The starting design is a 67-residue minibinder, posed against the RNA polymerase sigma factor SigI from Bacillota; the target chain shown may be a single domain of it. Sigma factors direct RNA polymerase to promoters. All structures here are computed models, and every effect on binding is read from a computed interface score, not from an experiment.

Target sequence: MTKLFKILKKRKTIEERIRDIQEGNEEEKNSIIQEHIPFIKKILSQQLGRYIEIENDDMFSIGLMAFNEAIDKYETSRGKFLSFAAIVIKNRSIDQLRKQSRTSNEVIVSQMIGDDGEASSTDHMASVESFENRVEAKVDMGIFIKRMAEFQVTLDDLINEAPRHMDTRLNAIKIGRYVHENHQLKEKLLRRKKLPTSELMKELMVSKKVVQGSRKFIIAVILILDSNLDTMKEYISQVEGGDYIDE

Starting binder sequence: MSKSEKRRKKLRRILKIIAEYLGEELTEEEELELIIFMLIQGVPPFIYKFGLPDEIYETLEEIIDEL

Here is the predicted structure of the unmutated complex.
């Protein structure tokens, strides 16, 4: 498995990791903060209209404290953690801007917080797994593409129709899972090569516009769920579990 | 070039930048899987999983703004 895919295969959602931290796992808190330094910088940069350079920047320190506060105060009723954290960071940066009368825009070049750079014996094992995963991915992906074509769905169709906004995308995924888990609807889809729009409108109380607006994306989701593409099934489950950032 | 072709090119460019930083080369099938990943999860959530340097994120975010 390449480093890219290894990074993408996290087991816990960020919300699950926050809960572990709130229950006493202080080492996990440091890990999450380190992983999200780029997120903190992005939010601050958007708010300030400038890039945040590391170390001795008072605003970066404010962002870190705000992120830490968000970890401590997060509750699932507040929506997704990173959306909540972005709000907290923005609010604290605004408060700091109101207090500042002497701050300059000087950029201070400083030592970055580095990882340990530990080279591990897993480099050899990672290479072997990466080769095997590439061969499996090639076969399974070819089957998926061919199956989509039977439904008149191409990659370009997905690029065009995939919902850009989180709420629309999550809704489309939920529709896809509903069809996949409903034997009669799935059998009808697979036989007719068409989404059962009338049944979905009735059973899910959704409009024709909702179903047809993401039709090809919904079909792709169903075909992934009905496949051996375990990695892609996991990507879908992560969205349903809320492991994402708002656009 | 069609709208979808422009978007596909930008998505591939995002992947190429990340892969180059990580010292990896992607096969066409790996690229395709990752494009589908980005379409399922959204492009911002995808790129923030990698912990990239600021200048890399600057470049990626410019591409995302053009999608």
């Amino acid at each position: 498995m390449t480093k890219l895919f290894k990074i993408l295969k996290k087991r816990k959602t960020i919300e699950e990791r926050i809960r572990d931290i709130q229950e006493g796992n202080e080492e996990e808190k440091n890990s999450i903060i380190q992983e999200h330094i780029p997120f903190i910088k992005k939010i601050l940069s958007q708010q300030l209209g400038r890039y945040i350079e590391i170390e001795n920047d008072d605003m970066f320190s404010i962002g870190l404290m705000a992120f830490n506060e968000a970890i401590d105060k997060y509750e699932t009723s507040r929506g997704k953690f990173l959306s909540f954290a972005a709000i907290v960071i923005k609010n604290r940066s605004i408060d700091q801007l109101r207090k500042q009368s002497r701050t300059s825009n000087e950029v201070i070049v400083s030592q970055m917080i580095g990882d340990d750079g530990e080279a591990s014996s897993t480099d050899h094992m990672a290479s072997v797994e990466s080769f095997e995963n590439r061969v499996e991915a090639k076969v399974d992906m070819g089957i998926f593409i061919k199956r989509m074509a039977e439904f008149q769905v191409t990659l370009d169709d997905l690029i065009n129709e995939a919902p850009r906004h989180m709420d629309t995308r999550l809704n489309a995924i939920k529709i896809g899972r509903y069809v996949h888990e409903n034997h009669q609807l799935k059998e009808k889809l697979l036989r007719r090569k068409k989404l059962p729009t009338s049944e979905l409108m009735k059973e899910l109380m959704v409009s024709k516009k909702v179903v047809q607006g993401s039709r090809k994306f919904i079909i792709a989701v169903i075909l992934i769920l009905d496949s051996n593409l375990d990695t892609m099934k996991e990507y879908i489950s992560q969205v349903e579990g809320g492991d994402y950032i708002d656009e | 070039m069609s709208k979808s072709e422009k978007r596909r090119k930008k998505l591939r460019r995002i992947l190429k930048i990340i892969a180059e930083y990580l010292g990896e080369e992607l096969t066409e099938e790996e690229e395709l899987e990752l494009i589908i990943f980005m379409l399922i999860q959204g492009v911002p959530p995808f790129i923030y999983k990698f912990g990239l340097p600021d200048e890399i994120y600057e470049t990626l975010e410019e591409i995302i703004d053009e999608l």

The binder is a small bundle of helices. In the model, its helix 2 lies along a greasy stretch of the target, where binder residues Leu32, Leu34, Ile36, Phe37, Leu39 and Ile40 meet target residues such as Phe5, Leu8, Met141, Leu158, Ile159 and Tyr235. Charged and polar groups work around this core: the binder's Glu30 forms a salt bridge with the target's Arg134, and its Glu24 hydrogen-bonds to the backbone of the target's Lys3. Helix 1 adds contacts near the target's Ile159, and the binder's Phe46 and Phe50 cover the target's Leu8.

## Round 1: Glu24 and Leu39

This round pairs aspartate in place of Glu24 with phenylalanine in place of Leu39. Glu24 sits in a loop against the target's Thr2 and Lys3; Leu39, on helix 2, packs against the target's Leu158, Ile159 and Ala162.

The pair is worth a look, because it is predicted to impair binding to the target badly. The running best stays as it was. Both new residues keep their old neighbours, but the backbone hydrogen bonds from the binder's Ile40 and Gln41 to the target's Arg169 disappear. The bulkier phenylalanine may disturb the fit, though the round can't separate the two mutations.

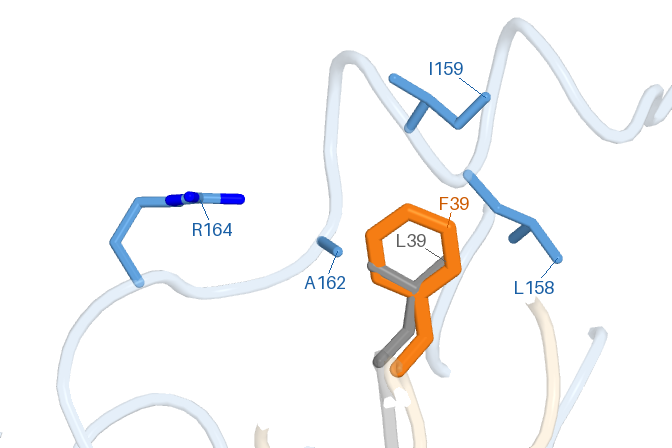
Close-up of phenylalanine in place of Leu39 near the target's Leu158, Ile159, Ala162 and Arg164, with the old side chain gray, the new one orange and the target's residues blue. These views use one predicted model apiece and draw its polar contacts as dashes; the text follows the consensus of the predictions, so the two can differ.

## Round 2: Arg12 and Ile40

Lysine in place of Arg12 comes with leucine in place of Ile40. Arg12 has no steady contact with the target. Ile40 packs on the target's Tyr235 and Ile236, while its backbone hydrogen-bonds to Arg169.

The pair is likely an improvement in predicted binding, and a plain one, so both mutations are carried forward. Leu40 keeps the backbone bond and Ile236, and trades Tyr235 for the target's Phe217. Lys12 still touches nothing steadily. Other contacts are both won and lost, including side-chain hydrogen bonds from the binder's Gln41, so the contacts don't clearly explain the gain.

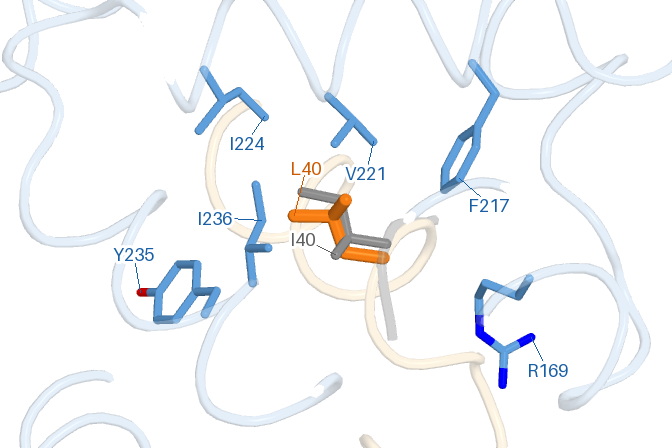
Close-up of leucine in place of Ile40, with the target's Arg169, Phe217, Val221, Ile224, Tyr235 and Ile236.

## Round 3: Leu39 and Gly42

Here methionine in place of Leu39 joins lysine in place of Gly42. Leu39 still packs on the target's Leu158, Ile159 and Ala162; Gly42, in the loop after helix 2, only grazes Arg169.

For this double variant, predicted binding to the target probably deteriorates, by a large margin. The running best is unchanged. The model finds no placement it trusts, so new contacts can't be read. Lysine brings a positive charge close to the target's Arg169, which may contribute, but methionine could matter as much.

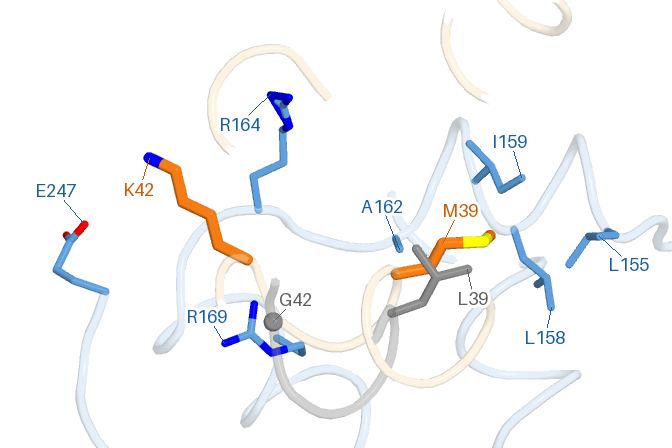
Close-up of methionine in place of Leu39 and lysine in place of Gly42, with target residues including Leu158, Ile159, Ala162 and Arg169.

## Round 4: Gly23 and Glu55

Alanine in place of Gly23 and asparagine in place of Glu55 are tried together. Neither old residue, one in a loop and one on helix 4, has a steady contact with the target.

The variant's predicted affinity for the target is maintained, and the running best stays put. Ala23 lightly brushes the target's Pro38, while Asn55 remains without a steady partner. The likely reason is simply that neither position does much at the interface.

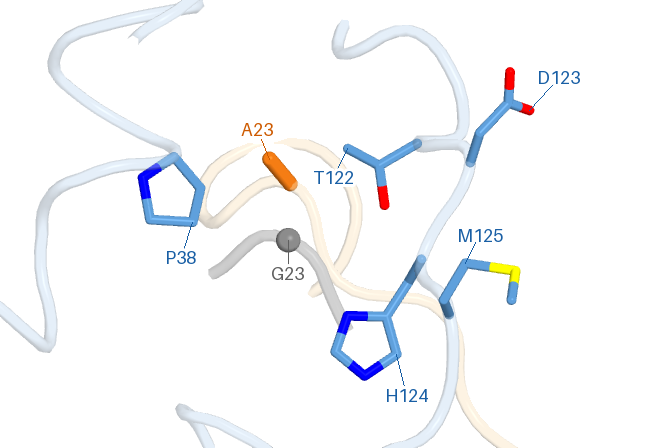
Close-up of alanine in place of Gly23, with the target's Pro38, Thr122, Asp123, His124 and Met125.

## Round 5: Arg8

Asparagine in place of Arg8 is made alone. On helix 1, Arg8 packs on the target's Leu155 and Ile159 and forms a salt bridge with Asp156.

Asparagine at this position is worth a look, because it is predicted to impair binding to the target. The running best keeps its arginine. Asn8 holds on to Ile159 but loses Leu155 and the salt bridge, and the pose shifts. Asparagine is shorter and uncharged, so it probably can't replace arginine's pairing with the acidic Asp156.

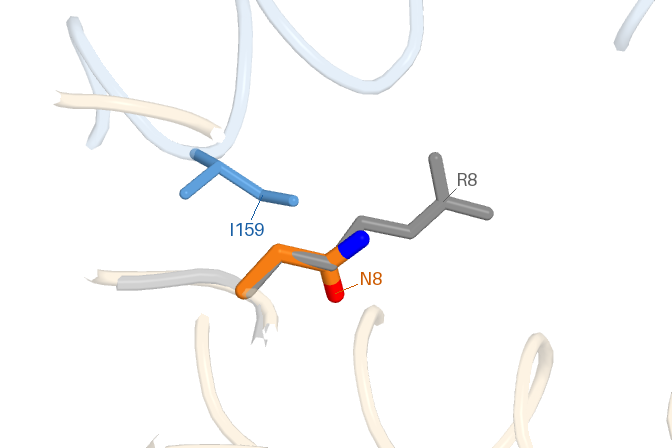
Close-up of asparagine in place of Arg8, beside the target's Ile159.

## Round 6: Phe37

The mutation is methionine in place of Phe37. Phe37 sits on helix 2 and packs on the target's Leu8 and Tyr235.

Methionine here is likely an improvement in predicted binding, again a plain one, and it joins the running best. Met37 keeps both partners and adds the target's Phe5 and Met232. Its flexible, greasy side chain probably suits this mixed hydrophobic patch better than a rigid ring. The binder's Gln41 also gains a hydrogen bond to Tyr235, while Glu33 loses its contacts with that residue.

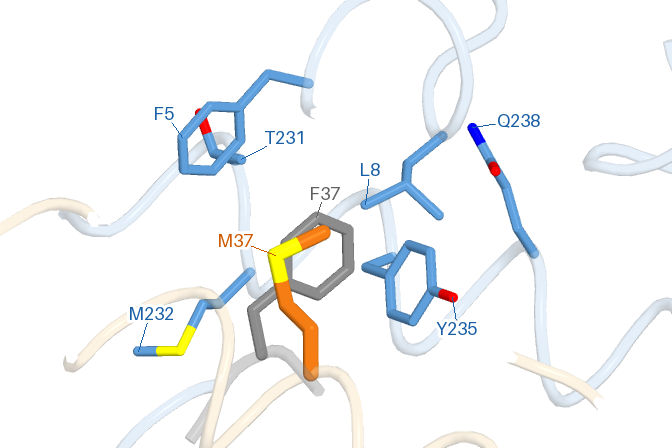
Close-up of methionine in place of Phe37, with the target's Phe5, Leu8, Thr231, Met232, Tyr235 and Gln238.

## Round 7: Leu40

Aspartate in place of Leu40 is tested alone. Leu40 packs on the target's Phe217 and Ile236, and its backbone hydrogen-bonds to Arg169.

For the aspartate variant, predicted binding to the target probably deteriorates, and heavily. The running best keeps leucine. The binder settles in a different pose, where Asp40 has only a faint touch on the target's Lys80. A negative charge is likely a poor match for the greasy surroundings that leucine fills.

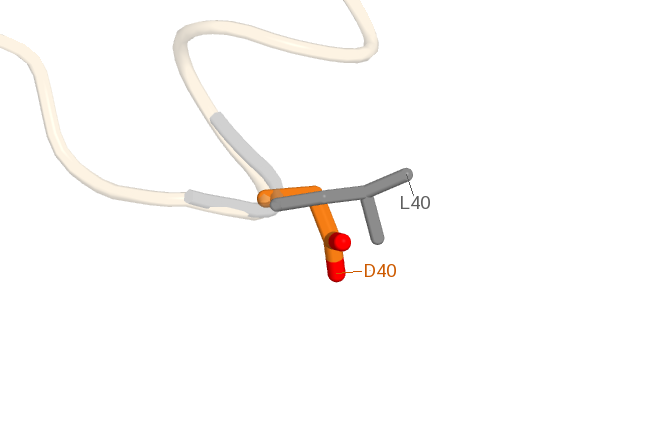
Close-up of aspartate in place of Leu40, with no target residue drawn.

## Round 8: Leu40 and Phe46

Glutamate in place of Leu40 is combined with leucine in place of Phe46. Leu40's partners are Phe217, Ile236 and Arg169 of the target; Phe46, on helix 3, packs on the target's Leu8.

The variant's predicted affinity for the target decreases sharply, and the running best stands. No trustworthy pose emerges, so neither new residue can be assigned contacts. Glutamate again places a charge among hydrophobic residues, a likely part of the problem, but the change at Phe46 can't be cleared.

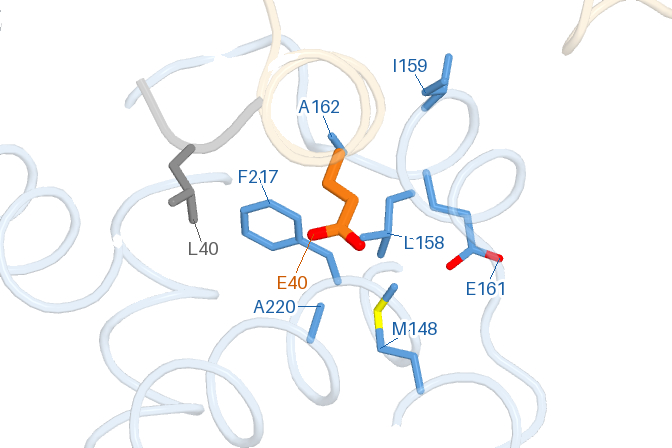
Close-up of glutamate in place of Leu40, with target residues including Leu158, Ile159, Ala162 and Phe217.

## Round 9: Ser4

This round puts alanine in place of Ser4. Near the start of helix 1, Ser4 packs on the target's Asp156.

Alanine is worth a look, because it isn't predicted to move binding to the target. The running best still carries serine. Ala4 keeps the contact with Asp156, and the binder's Pro44 and Pro45 pick up the target's Glu247 and Tyr244. Serine's hydroxyl has no recorded hydrogen bond to lose, which probably explains the tolerance.

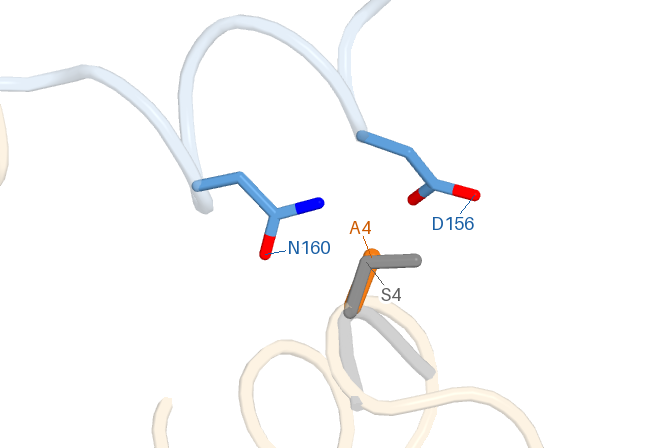
Close-up of alanine in place of Ser4, with the target's Asp156 and Asn160.

## Round 10: Gln41 and Phe46

Leucine in place of Gln41 is paired with methionine in place of Phe46. Gln41 packs on the target's Tyr235 and Val239, hydrogen-bonds to Tyr235, and bonds through its backbone to Arg169. Phe46 packs on the target's Leu8.

The pair is likely a setback for predicted binding, and a large one. The running best is kept. Leu41 retains the backbone bond and the packing on Tyr235 but loses Val239 and the hydrogen bond, which its side chain can't form. Met46 still meets Leu8. The pose shifts, and the blame can't be divided.

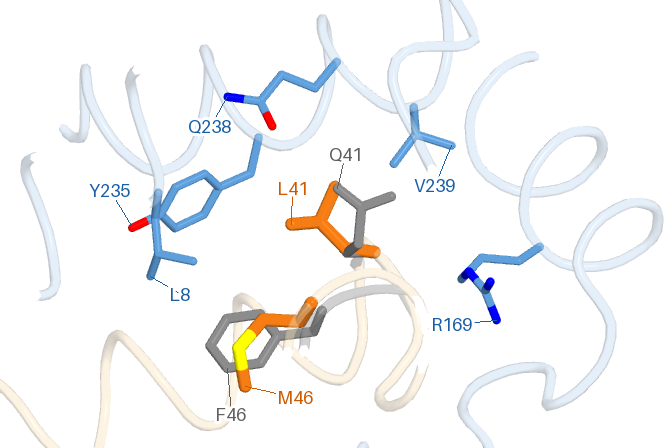
Close-up of leucine in place of Gln41 and methionine in place of Phe46, with the target's Leu8, Arg169, Tyr235, Gln238 and Val239.

## Round 11: Glu24

Leucine in place of Glu24 stands alone. Glu24 packs on the target's Thr2, Lys3 and Leu4, and its side chain hydrogen-bonds to the backbone of Lys3.

For the leucine variant, predicted binding to the target probably deteriorates by a wide margin, so glutamate remains. Leu24 touches only Leu4, and the pose shifts. The neighbouring Leu22 of the binder also loses its contacts with Lys3. A greasy side chain can't make glutamate's hydrogen bond, a likely reason for the loss.

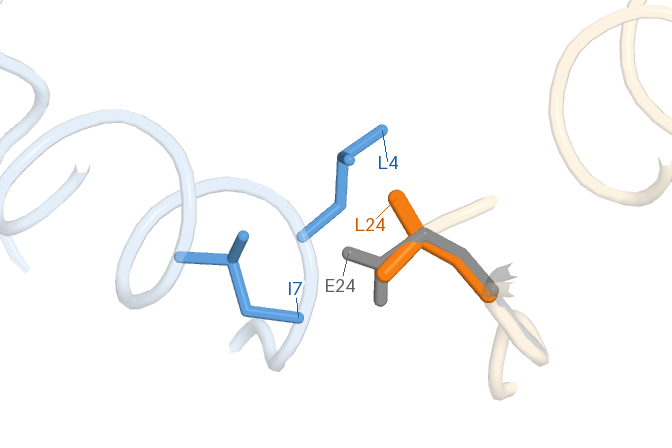
Close-up of leucine in place of Glu24, with the target's Leu4 and Ile7.

## Round 12: Phe46

Histidine in place of Phe46 is tried by itself. Phe46 packs on the target's Leu8.

The histidine variant's predicted affinity for the target decreases greatly, and the running best keeps phenylalanine. His46 stays on Leu8 and even gains a hydrogen bond to the backbone of the target's Ile7. However, the pose shifts, and the binder's Met37 loses Phe5 while Gln41 loses its hydrogen bond to Tyr235. Histidine is more polar than phenylalanine, so it probably suits this greasy spot less well.

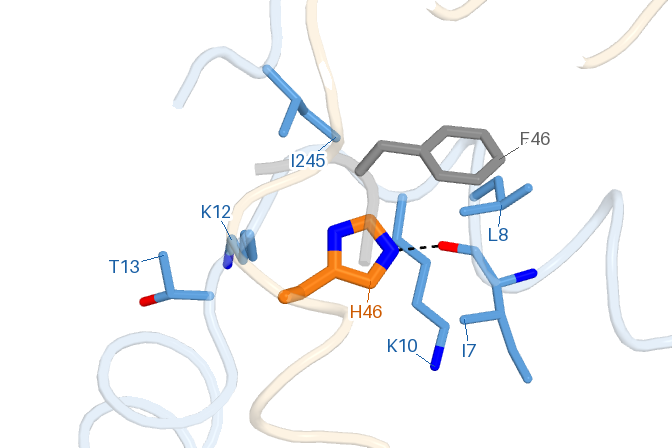
Close-up of histidine in place of Phe46, with the target's Ile7, Leu8, Lys10, Lys12, Thr13 and Ile245.

## Round 13: Ser4 and Glu33

Alanine in place of Ser4 returns, now with methionine in place of Glu33. Ser4 packs on the target's Asp156; Glu33, on helix 2, packs on the target's Phe5 and Met141.

The pair is worth a look, because it is predicted to improve binding to the target, plainly. Both mutations enter the running best. Ala4 keeps Asp156, while Met33 keeps its partners and adds Met232. Since alanine alone changes little on this same background, the gain probably comes from methionine, whose uncharged side chain suits these hydrophobic neighbours.

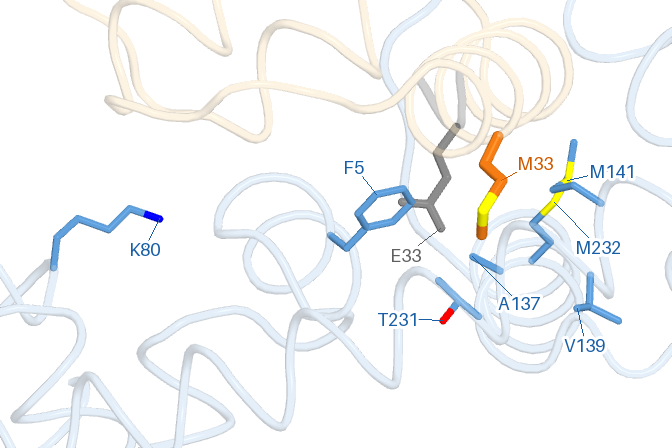
Close-up of methionine in place of Glu33, with target residues including Phe5, Met141, Thr231 and Met232.

## Round 14: Leu40 and Gln41

Isoleucine in place of Leu40 comes with glutamate in place of Gln41. Leu40 packs on the target's Ile173, Phe217 and Ile236; Gln41 packs on Tyr235 and Val239 and hydrogen-bonds to Tyr235. Both backbones bond to the target's Arg169.

The pair is likely a wash for predicted binding, and the running best is retained. Ile40 gives up Ile173 for Val239, and Glu41 reproduces all of glutamine's contacts. Similar size and preserved bonding probably account for the result, although opposing small effects could be hidden.

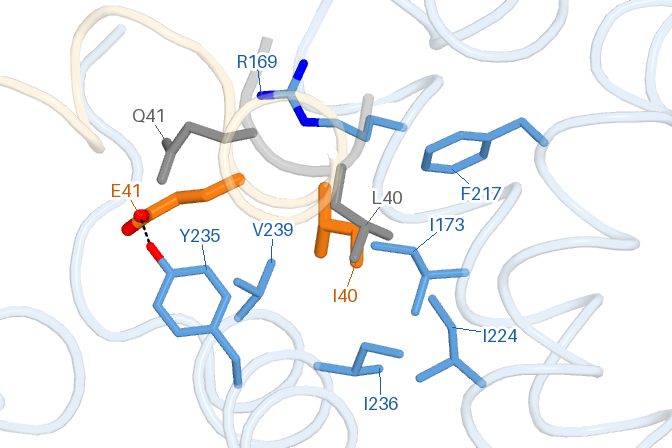
Close-up of isoleucine in place of Leu40 and glutamate in place of Gln41, with target residues including Arg169, Phe217, Tyr235 and Val239.

## Round 15: Arg8 and Glu30

Valine in place of Arg8 is joined by aspartate in place of Glu30. Arg8 packs on the target's Ile159 and pairs with Asp156. Glu30 packs on the target's Phe5 and Arg134, with a salt bridge to Arg134.

For this double variant, predicted binding to the target probably deteriorates, and the running best doesn't change. Val8 keeps Ile159 and Asp30 keeps Phe5, but both salt bridges vanish. Valine has no charge, and aspartate is shorter than glutamate, which may explain the losses. Their separate shares are unknown.

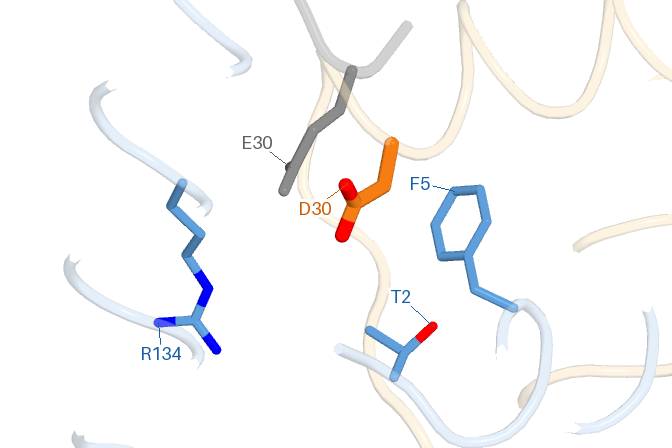
Close-up of aspartate in place of Glu30, with the target's Thr2, Phe5 and Arg134.

## Round 16: Glu30 and Gly42

Proline in place of Glu30 is combined with aspartate in place of Gly42. Glu30 has the same salt bridge and packing as before, and Gly42 barely reaches the target's Arg169.

The variant's predicted affinity for the target decreases, and neither mutation is kept. Pro30 moves to the target's Met141 and abandons Phe5 and Arg134; Asp42 makes no more of Arg169 than glycine does. Proline's lack of charge, which rules out the salt bridge, is a probable factor, but the pair leaves room for doubt.

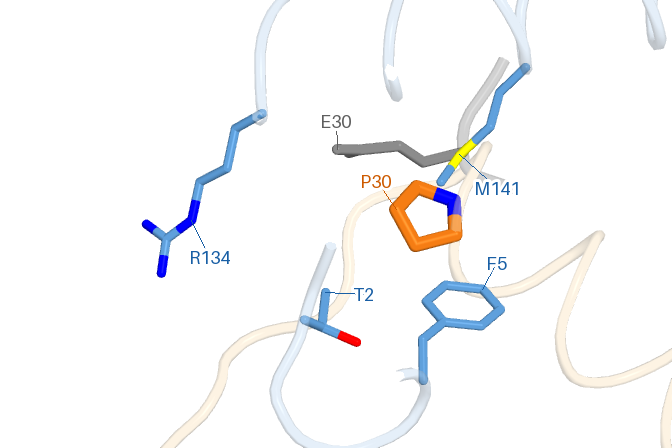
Close-up of proline in place of Glu30, with the target's Thr2, Phe5, Arg134 and Met141.

## The final design

The overall best is the variant from round 13. It carries Ala4, Lys12, Met33, Met37 and Leu40, and its predicted binding is far better than that of the starting design.

Final binder sequence: MSKAEKRRKKLKRILKIIAEYLGEELTEEEELMLIIMMLLQGVPPFIYKFGLPDEIYETLEEIIDEL

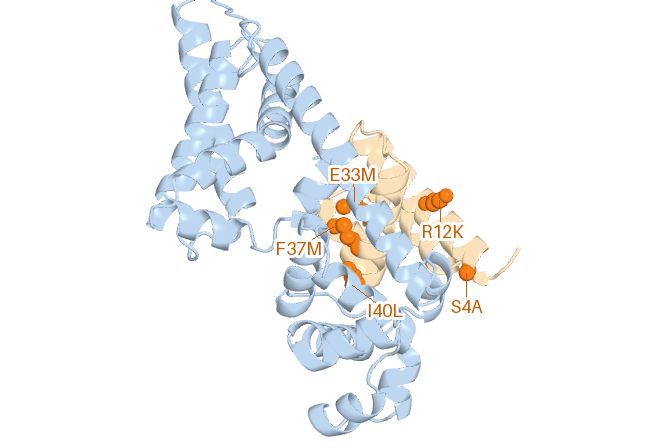
The whole final complex, with the target pale blue, the binder pale orange, and the side chains that differ from the start shown as orange spheres.

## What this target wants from a binder

The predictions favor a greasy helix 2 with a few well-placed polar partners. Methionine does well at positions 33 and 37, against the target's Phe5, Met141, Met232 and Tyr235. Position 40 wants an uncharged, branched hydrophobic residue: leucine and isoleucine both serve, while aspartate fails alone and glutamate fails in a pair. Leu39 is best left alone, though both of its replacements were tested alongside other mutations.

Phenylalanine is favored at position 46. Histidine is costly there by itself; leucine and methionine appear only in losing pairs.

Polar contacts at the edges deserve protection. Arg8 matches the target's Asp156, and Glu30 matches Arg134, although the evidence at position 30 comes only from pairs. Glu24 should keep its side-chain bond to the backbone of Lys3; leucine loses it, and even aspartate, which keeps it, sits in a losing pair. At position 41, glutamine or glutamate can bond to Tyr235, whereas leucine can't.

Positions 4, 23 and 55 look tolerant of the changes tried. The effect of Lys12 is never separated from that of Leu40, and position 42 remains unresolved. Above all, the predictions advise against putting acids into the greasy center at position 40, or giving up the charge pairs around it.